The binder, a nanobody, covers a patch of strands and adjoining loops on a DUF2794 domain-containing protein from Alphaproteobacteria, where hydrophobic side chains lie beside positively charged ones.

Target: MNAGASTSRIAFDRRELDDILNLYGRMVAAGEWRDYAIDFLKDKAVFSIFRRASEVPLYRIVKDPKLAARQGAYSVIAATGLILKRGHELRRVLAALEKPLRAVQ

Starting binder: EVQLVESGGGLVQPGGSLTLSCAASGSISSILAMAWYRQAPGKKRELVAGITDDGDTNYMDSVKGRFTISRDNAKNSVYLQMNSLRAEDTAVYYCAAVLADEPIKPYWGQGTLVTVSS

Predicted complex (target, then binder):
């Protein structure tokens, strides 16, 4: 129940969170990721993924509705600030993190 | 391991153009994205332009419309076409790659100096 206040925040909806947390759970099980944080801001929602809590995030998954009409509302950003993938569909953007290139371990 | 070799820096007049090149070799299948950074004297290193593995590009605001990043997947190379150069573009330009197995710390080339001076 949003009161329509001027301080409304951007959030991930339930389906978006399910998709992100399903990926997150698989990567935790694989030993790659250990922690996360979620931030709902005025202009975007950010899911931050950590290898260690004392480090900067490995990746940030960003939902920015202002970009929906351009390259898409969703992006994955590396620790250095570099965009790794962006697009209109969250699952396609998350696929950049699902690729088993790291499986060459 | 990935190795990044840059070239194309030099001295150029304001309004001129340069093309920087960066060739990647080694374990290149782990590269998630490539980028150009620059560092001017006394300033922090900053992201200039990035390109994803599927070719999507992004730029810092001050270079939009003047710089173009591109890639040649067959040569494992990225390029930075720099047009309408200004004195504030003077910096050492670094090629960088983000790797899947070490995404916090990018791999860097040794840098190539671009000087824009009349």
């Amino acid at each position: 129940m949003n009161a329509g206040a001027s301080t409304s925040r951007i959030a991930f909806d339930r389906r978006e969170l399910d998709d992100i947390l399903n990926l997150y759970g698989r990567m935790v099980a694989a030993g790659e990721w250990r922690d996360y944080a979620i931030d709902f801001l005025k202009d975007k929602a950010v899911f931050s993924i950590f290898r260690r809590a004392s480090e900067v995030p490995l990746y940030r998954i960003v939902k920015d509705p202002k970009l929906a009409a351009r390259q898409g509302a969703y992006s994955v950003i590396a620790a250095t600030g570099l965009i790794l993938k962006r697009g209109h569909e969250l699952r396609r953007v998350l696929a950049a993190l699902e690729k088993p290139l790291r499986a060459v371990q | 391991e990935v190795q990044l070799v840059e070239s194309g820096g030099g001295l150029v007049q304001p309004g001129g153009s340069l093309t920087l090149s960066c060739a990647a070799s080694g374990s290149i299948s782990s590269i998630l994205a490539m980028a150009w950074y620059r560092q001017a004297p006394g300033k922090k290193r900053e992201l200039v332009a990035g390109i994803t593995d599927d070719g999507d590009t992004n730029y810092m605001d001050s270079v939009k419309g003047r710089f173009t990043i591109s890639r040649d997947n067959a040569k494992n190379s990225v390029y930075l076409q720099m047009n309408s150069l200004r004195a504030e573009d003077t910096a050492v330009y670094y090629c960088a790659a983000v790797l899947a197995d070490e995404p916090i710390k990018p791999y860097w080339g040794q840098g190539t100096l671009v000087t824009v001076s009349s």

All structures and binding outcomes here come from computation, not measurement. Numbering is sequential along each chain rather than by an antibody scheme, and residues are the binder's unless marked as the target's. The starting design is the first running best, and only changes that improve on the running best carry forward.

## Trial 1: T52I

Problem: What does isoleucine do in place of T52 in CDR2?

Solution: T52I is expected to reduce affinity. Threonine rests against target L84, while the variant has no reliable modelled pose. Extra bulk or the missing hydroxyl may be responsible.

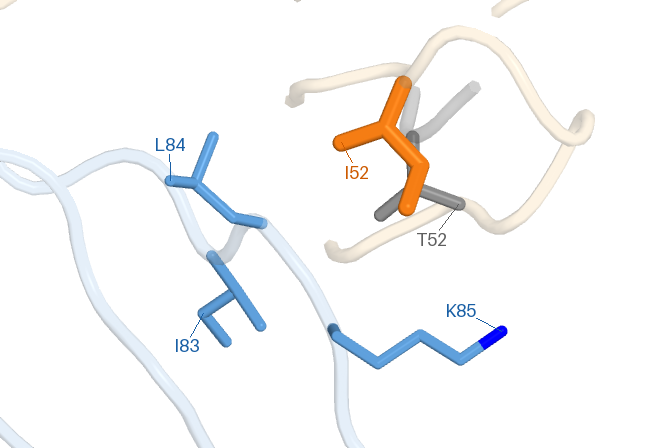
T52I beside target I83, L84 and K85, with the old side chain gray, the new one orange and target residues blue. In every panel, a dashed line is a polar contact in that particular model; a bond that most other predictions lack is treated as absent in the text.

## Trial 2: T52L and A100W

Problem: What about leucine at 52, with tryptophan at 100 in CDR3?

Solution: T52L with A100W is a poorer predicted binder. Beforehand, T52 meets target L84 and A100 grazes target Y59. The new contacts are uncertain, and neither change can be blamed alone.

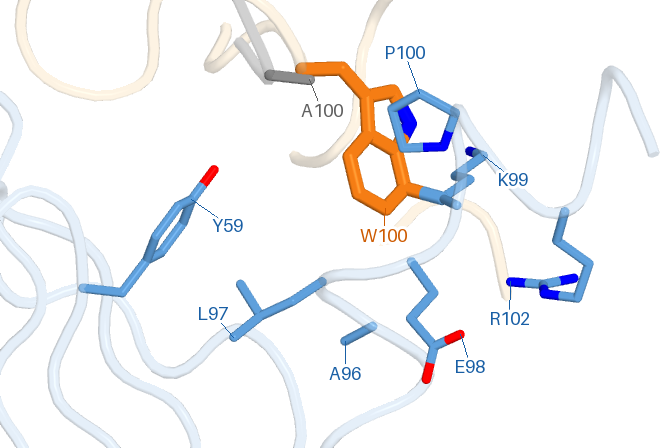
A100W near target Y59, L97 and K99.

## Trial 3: A33M

Problem: How does methionine fare at 33 in CDR1?

Solution: A33M is expected to reduce affinity. Alanine sits against target L82, possibly with little room for a longer side chain, though the variant cannot be placed reliably.

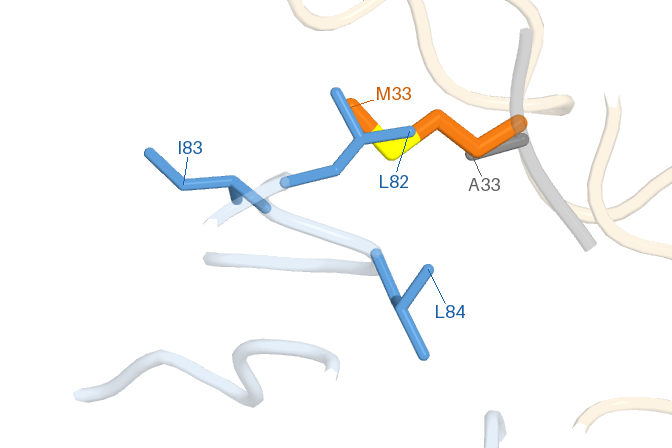
A33M laid onto the earlier pose, by target L82, I83 and L84.

## Trial 4: D56R

Problem: What follows from reversing the charge of D56 in CDR2?

Solution: D56R makes a poorer predicted binder. Aspartate forms a salt bridge with target R86, which arginine would probably repel. Its actual placement is unresolved.

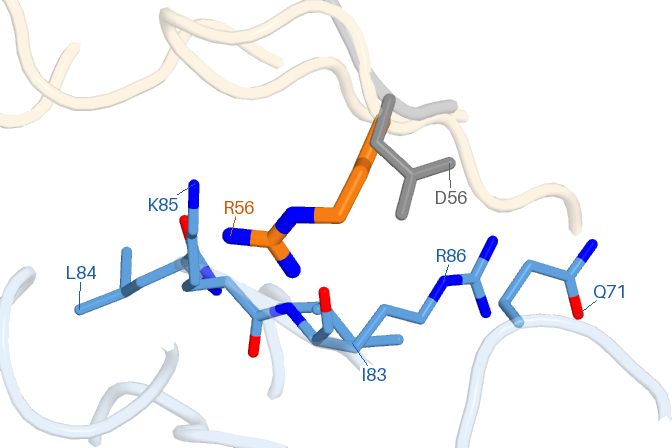
D56R laid onto the earlier pose, near target Q71, K85 and R86.

## Trial 5: T52I and P103K

Problem: How does isoleucine at 52 combine with lysine at 103 in CDR3?

Solution: Together, T52I and P103K are expected to reduce affinity. They replace residues touching target L84 and target L58 and Y59, respectively, and no clear pose emerges. Since T52I is unfavorable alone, lysine's effect is unknown.

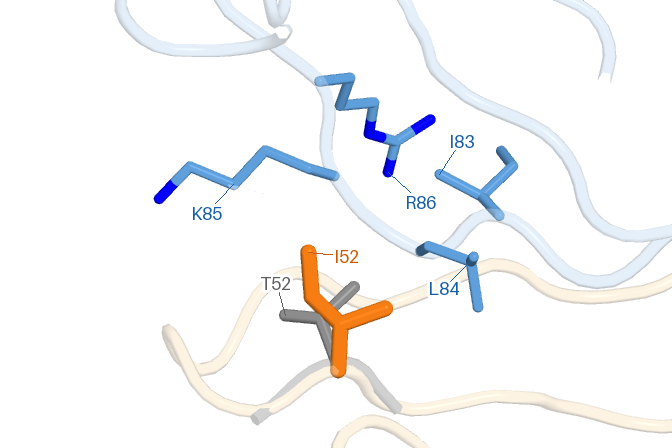
T52I laid onto the earlier pose, alongside target I83 to R86.

## Trial 6: D54N

Problem: What happens when D54 in CDR2 becomes asparagine?

Solution: D54N is a poorer predicted binder. Aspartate pairs with target K85, whereas the variant's contacts are uncertain. Asparagine is similar in size but neutral, which suggests that the charge matters.

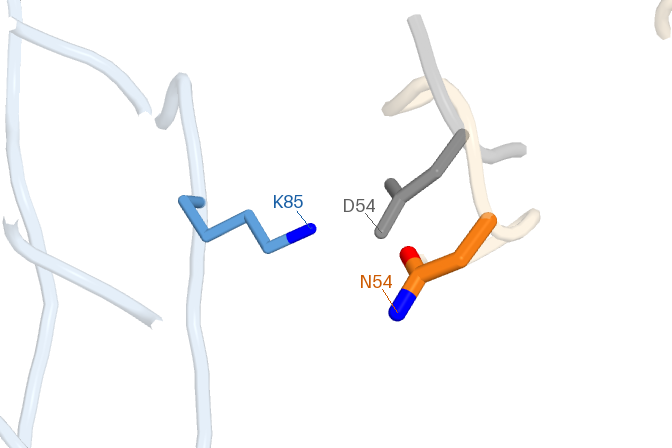
D54N next to target K85.

## Trial 7: A33I

Problem: How does branched isoleucine compare with alanine at 33?

Solution: Reduced affinity is expected from A33I. Alanine's contact with target L82 gives way to an uncertain pose, as with methionine, so space here is probably tight.

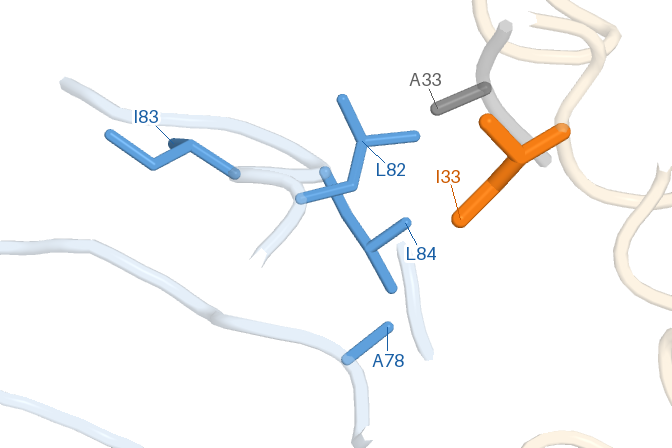
A33I with target A78, L82 and L84.

## Trial 8: D56S

Problem: What does a small, neutral serine do at 56?

Solution: D56S gives a poorer predicted binder. Serine cannot reproduce the salt bridge to target R86, and no dependable pose results. Both replacements at 56 point to a preference for negative charge.

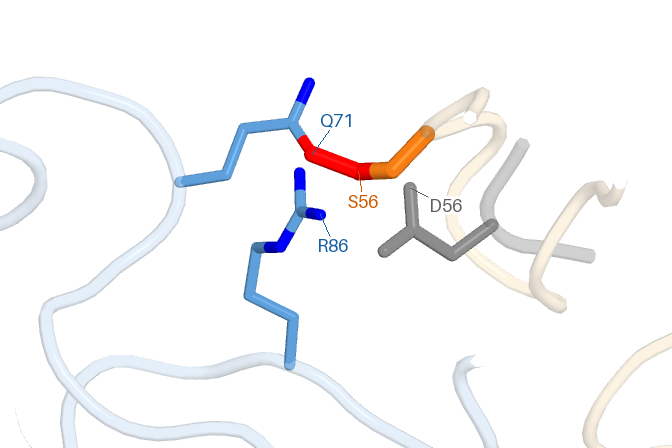
D56S near target Q71 and R86.

## Trial 9: V98A

Problem: What comes of shortening V98 in CDR3 to alanine?

Solution: V98A is expected to enhance affinity and becomes the running best. Valine presses against target A78, L82 and L84, while alanine only brushes the two leucines. Framework L47 also loses contact with target L82. These losses do not explain the gain.

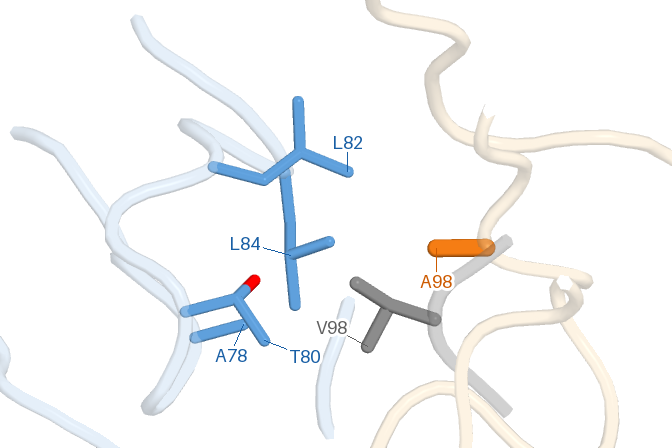
V98A facing target A78, L82 and L84.

## Trial 10: L32F

Problem: How does an aromatic ring fare at 32 in CDR1?

Solution: L32F is a much poorer predicted binder. Leucine now only skims target L84 and A96, and the variant has no trustworthy pose. The rigid ring may be hard to accommodate.

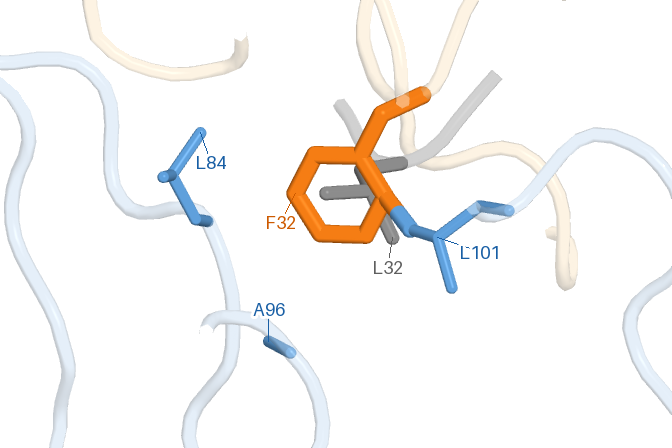
L32F near target L84, A96 and L101.

## Trial 11: T57P

Problem: What does proline do at 57 in CDR2?

Solution: T57P leaves predicted affinity about unchanged and is not kept. Both residues hydrogen-bond to target R86 through the backbone, presumably using the carbonyl, which proline retains.

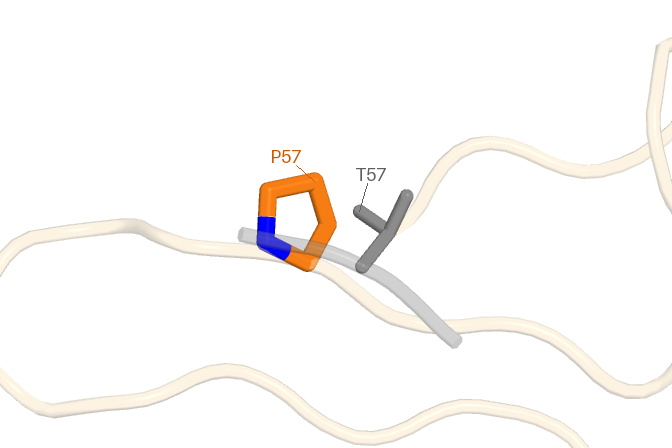
T57P, with no target residue close enough to draw.

## Trial 12: D101T and E102R

Problem: What if two acidic CDR3 residues become threonine and arginine?

Solution: D101T with E102R is a better predicted binder and the new running best. Neither acid has a steady partner, but T101 meets target V104, while R102 lies against target L101 and forms a salt bridge with target E32. Charge complementarity plausibly helps, though neither change is tested alone.

Elsewhere, L32, L47 and I104 gain contacts with target K99, L82 and L84, respectively. P103 leaves target Y59, and I104 leaves target L58.

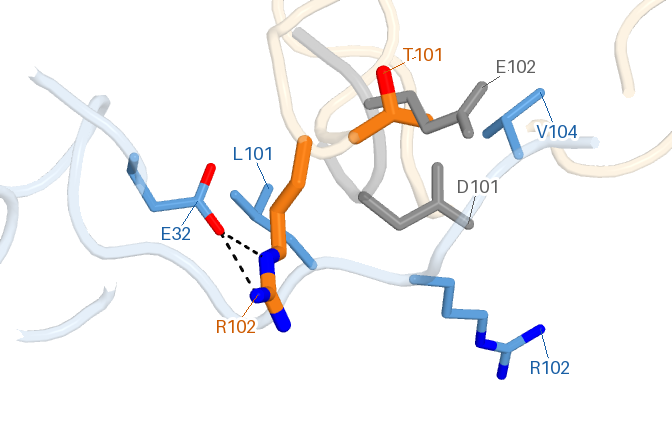
D101T and E102R near target E32, L101 and V104, with the old binder laid onto the new pose.

## Trial 13: T57L

Problem: How does leucine compare with threonine at 57?

Solution: T57L is expected to reduce affinity greatly. The backbone hydrogen bond to target R86 disappears, as do the contacts of A33 with target L84 and D56 with target Q71. Leucine may shift how CDR2 sits.

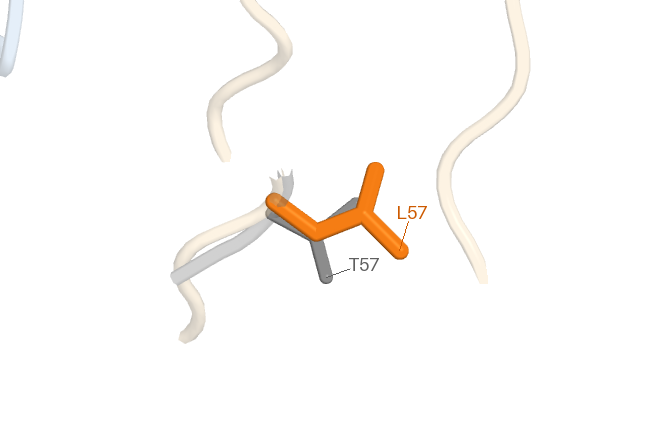
T57L, with no target residue within drawing range.

## Trial 14: A100T and K105S

Problem: What do hydroxyl side chains do at 100 and 105 in CDR3?

Solution: A100T with K105S is a poorer predicted binder. Threonine settles against target P100, which alanine only grazes, but serine gives up lysine's contact with target V104. That loss may outweigh the gain, although the effects are not separated.

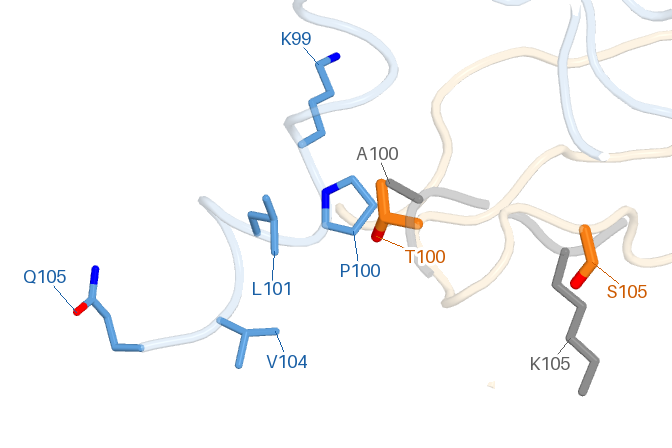
A100T and K105S near target P100 and V104.

## Trial 15: M34W and T57N

Problem: What about tryptophan at 34 in CDR1, with asparagine at 57?

Solution: A large reduction in affinity is expected from M34W with T57N. Position 34 still brushes target L82, and 57 keeps its backbone bond to target R86. The contacts neither explain the drop nor single out a change.

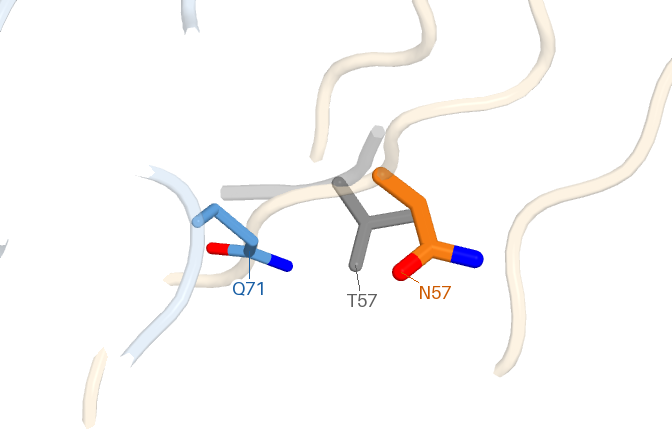
T57N near target Q71.

## Trial 16: T101N

Problem: How does asparagine compare with threonine at 101?

Solution: T101N makes a far poorer predicted binder. Contact with target V104 gives way to a light touch on target P100. Although P103 regains target Y59, R102 loses its packing against target E32, and I104 against target L84. Threonine may help hold CDR3 in position.

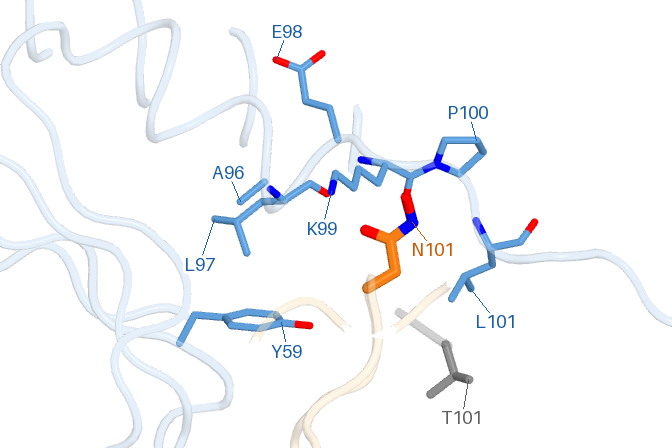
T101N near target Y59, K99 and P100, with the old binder laid onto the new pose.

## Trial 17: P106I

Problem: What happens when P106 in CDR3 becomes isoleucine?

Solution: P106I is expected to enhance affinity and joins the running best. Both residues lie against target T80. R102 gains contact with target M27, while A33 leaves target L84, and target K99 loses its contact with L32 and its salt bridge with D53. Removing proline's constraint may let the loop settle differently.

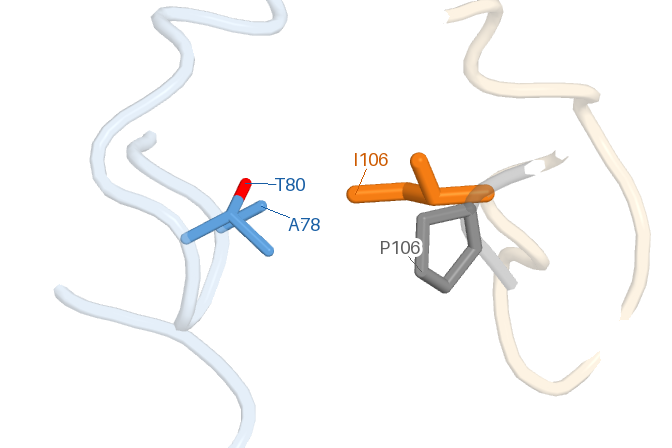
P106I beside target A78 and T80.

## Trial 18: A100Y

Problem: What does tyrosine do at 100?

Solution: A100Y is expected to leave affinity much the same, so alanine stays. Where alanine scarcely reaches target K99, tyrosine rests on target A96 and K99 and hydrogen-bonds to the backbone of target A95. The added contacts bring no clear predicted benefit.

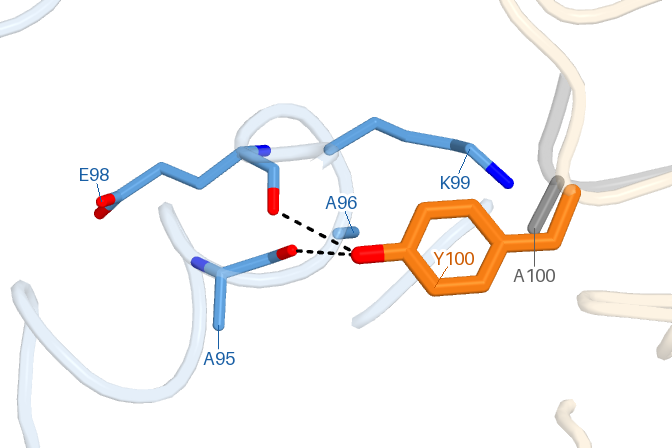
A100Y with target A95, A96 and K99.

## What the target wants

The best design overall carries V98A, D101T, E102R and P106I. It is a far better predicted binder than the start, with a confidently modelled interface.

Final binder: EVQLVESGGGLVQPGGSLTLSCAASGSISSILAMAWYRQAPGKKRELVAGITDDGDTNYMDSVKGRFTISRDNAKNSVYLQMNSLRAEDTAVYYCAAALATRPIKIYWGQGTLVTVSS

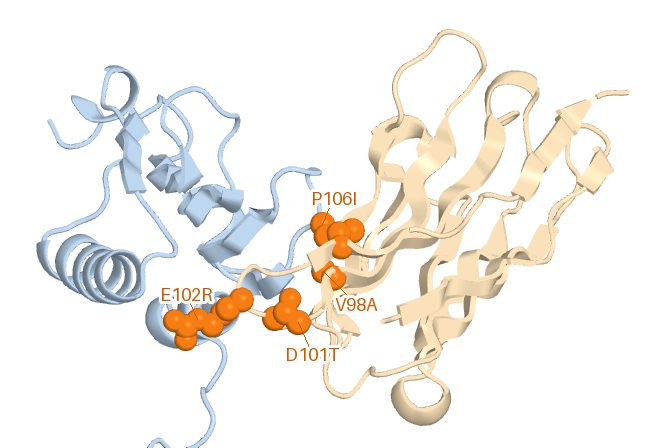
The final complex, with the target pale blue, the binder pale orange and side chains that differ from the start as orange spheres.

The predictions favor small side chains over target L82 and L84: alanine at 33 and 98, alongside the unvaried A35. In CDR2 they favor aspartates at 54 and 56, facing target K85 and R86, and threonine at 52, which ends up against target I83. Threonine or proline serves at 57, whose backbone bonds to target R86.

In CDR3 they favor threonine at 101 together with arginine at 102, opposite target E32, and isoleucine at 106, which joins framework Y37 on target T80. The unvaried I104 contacts target Y59 and L84.

They weigh against larger hydrophobic residues at 33 or 52, phenylalanine at 32, leucine at 57, asparagine at 101, and losing the negative charge at 54 or 56.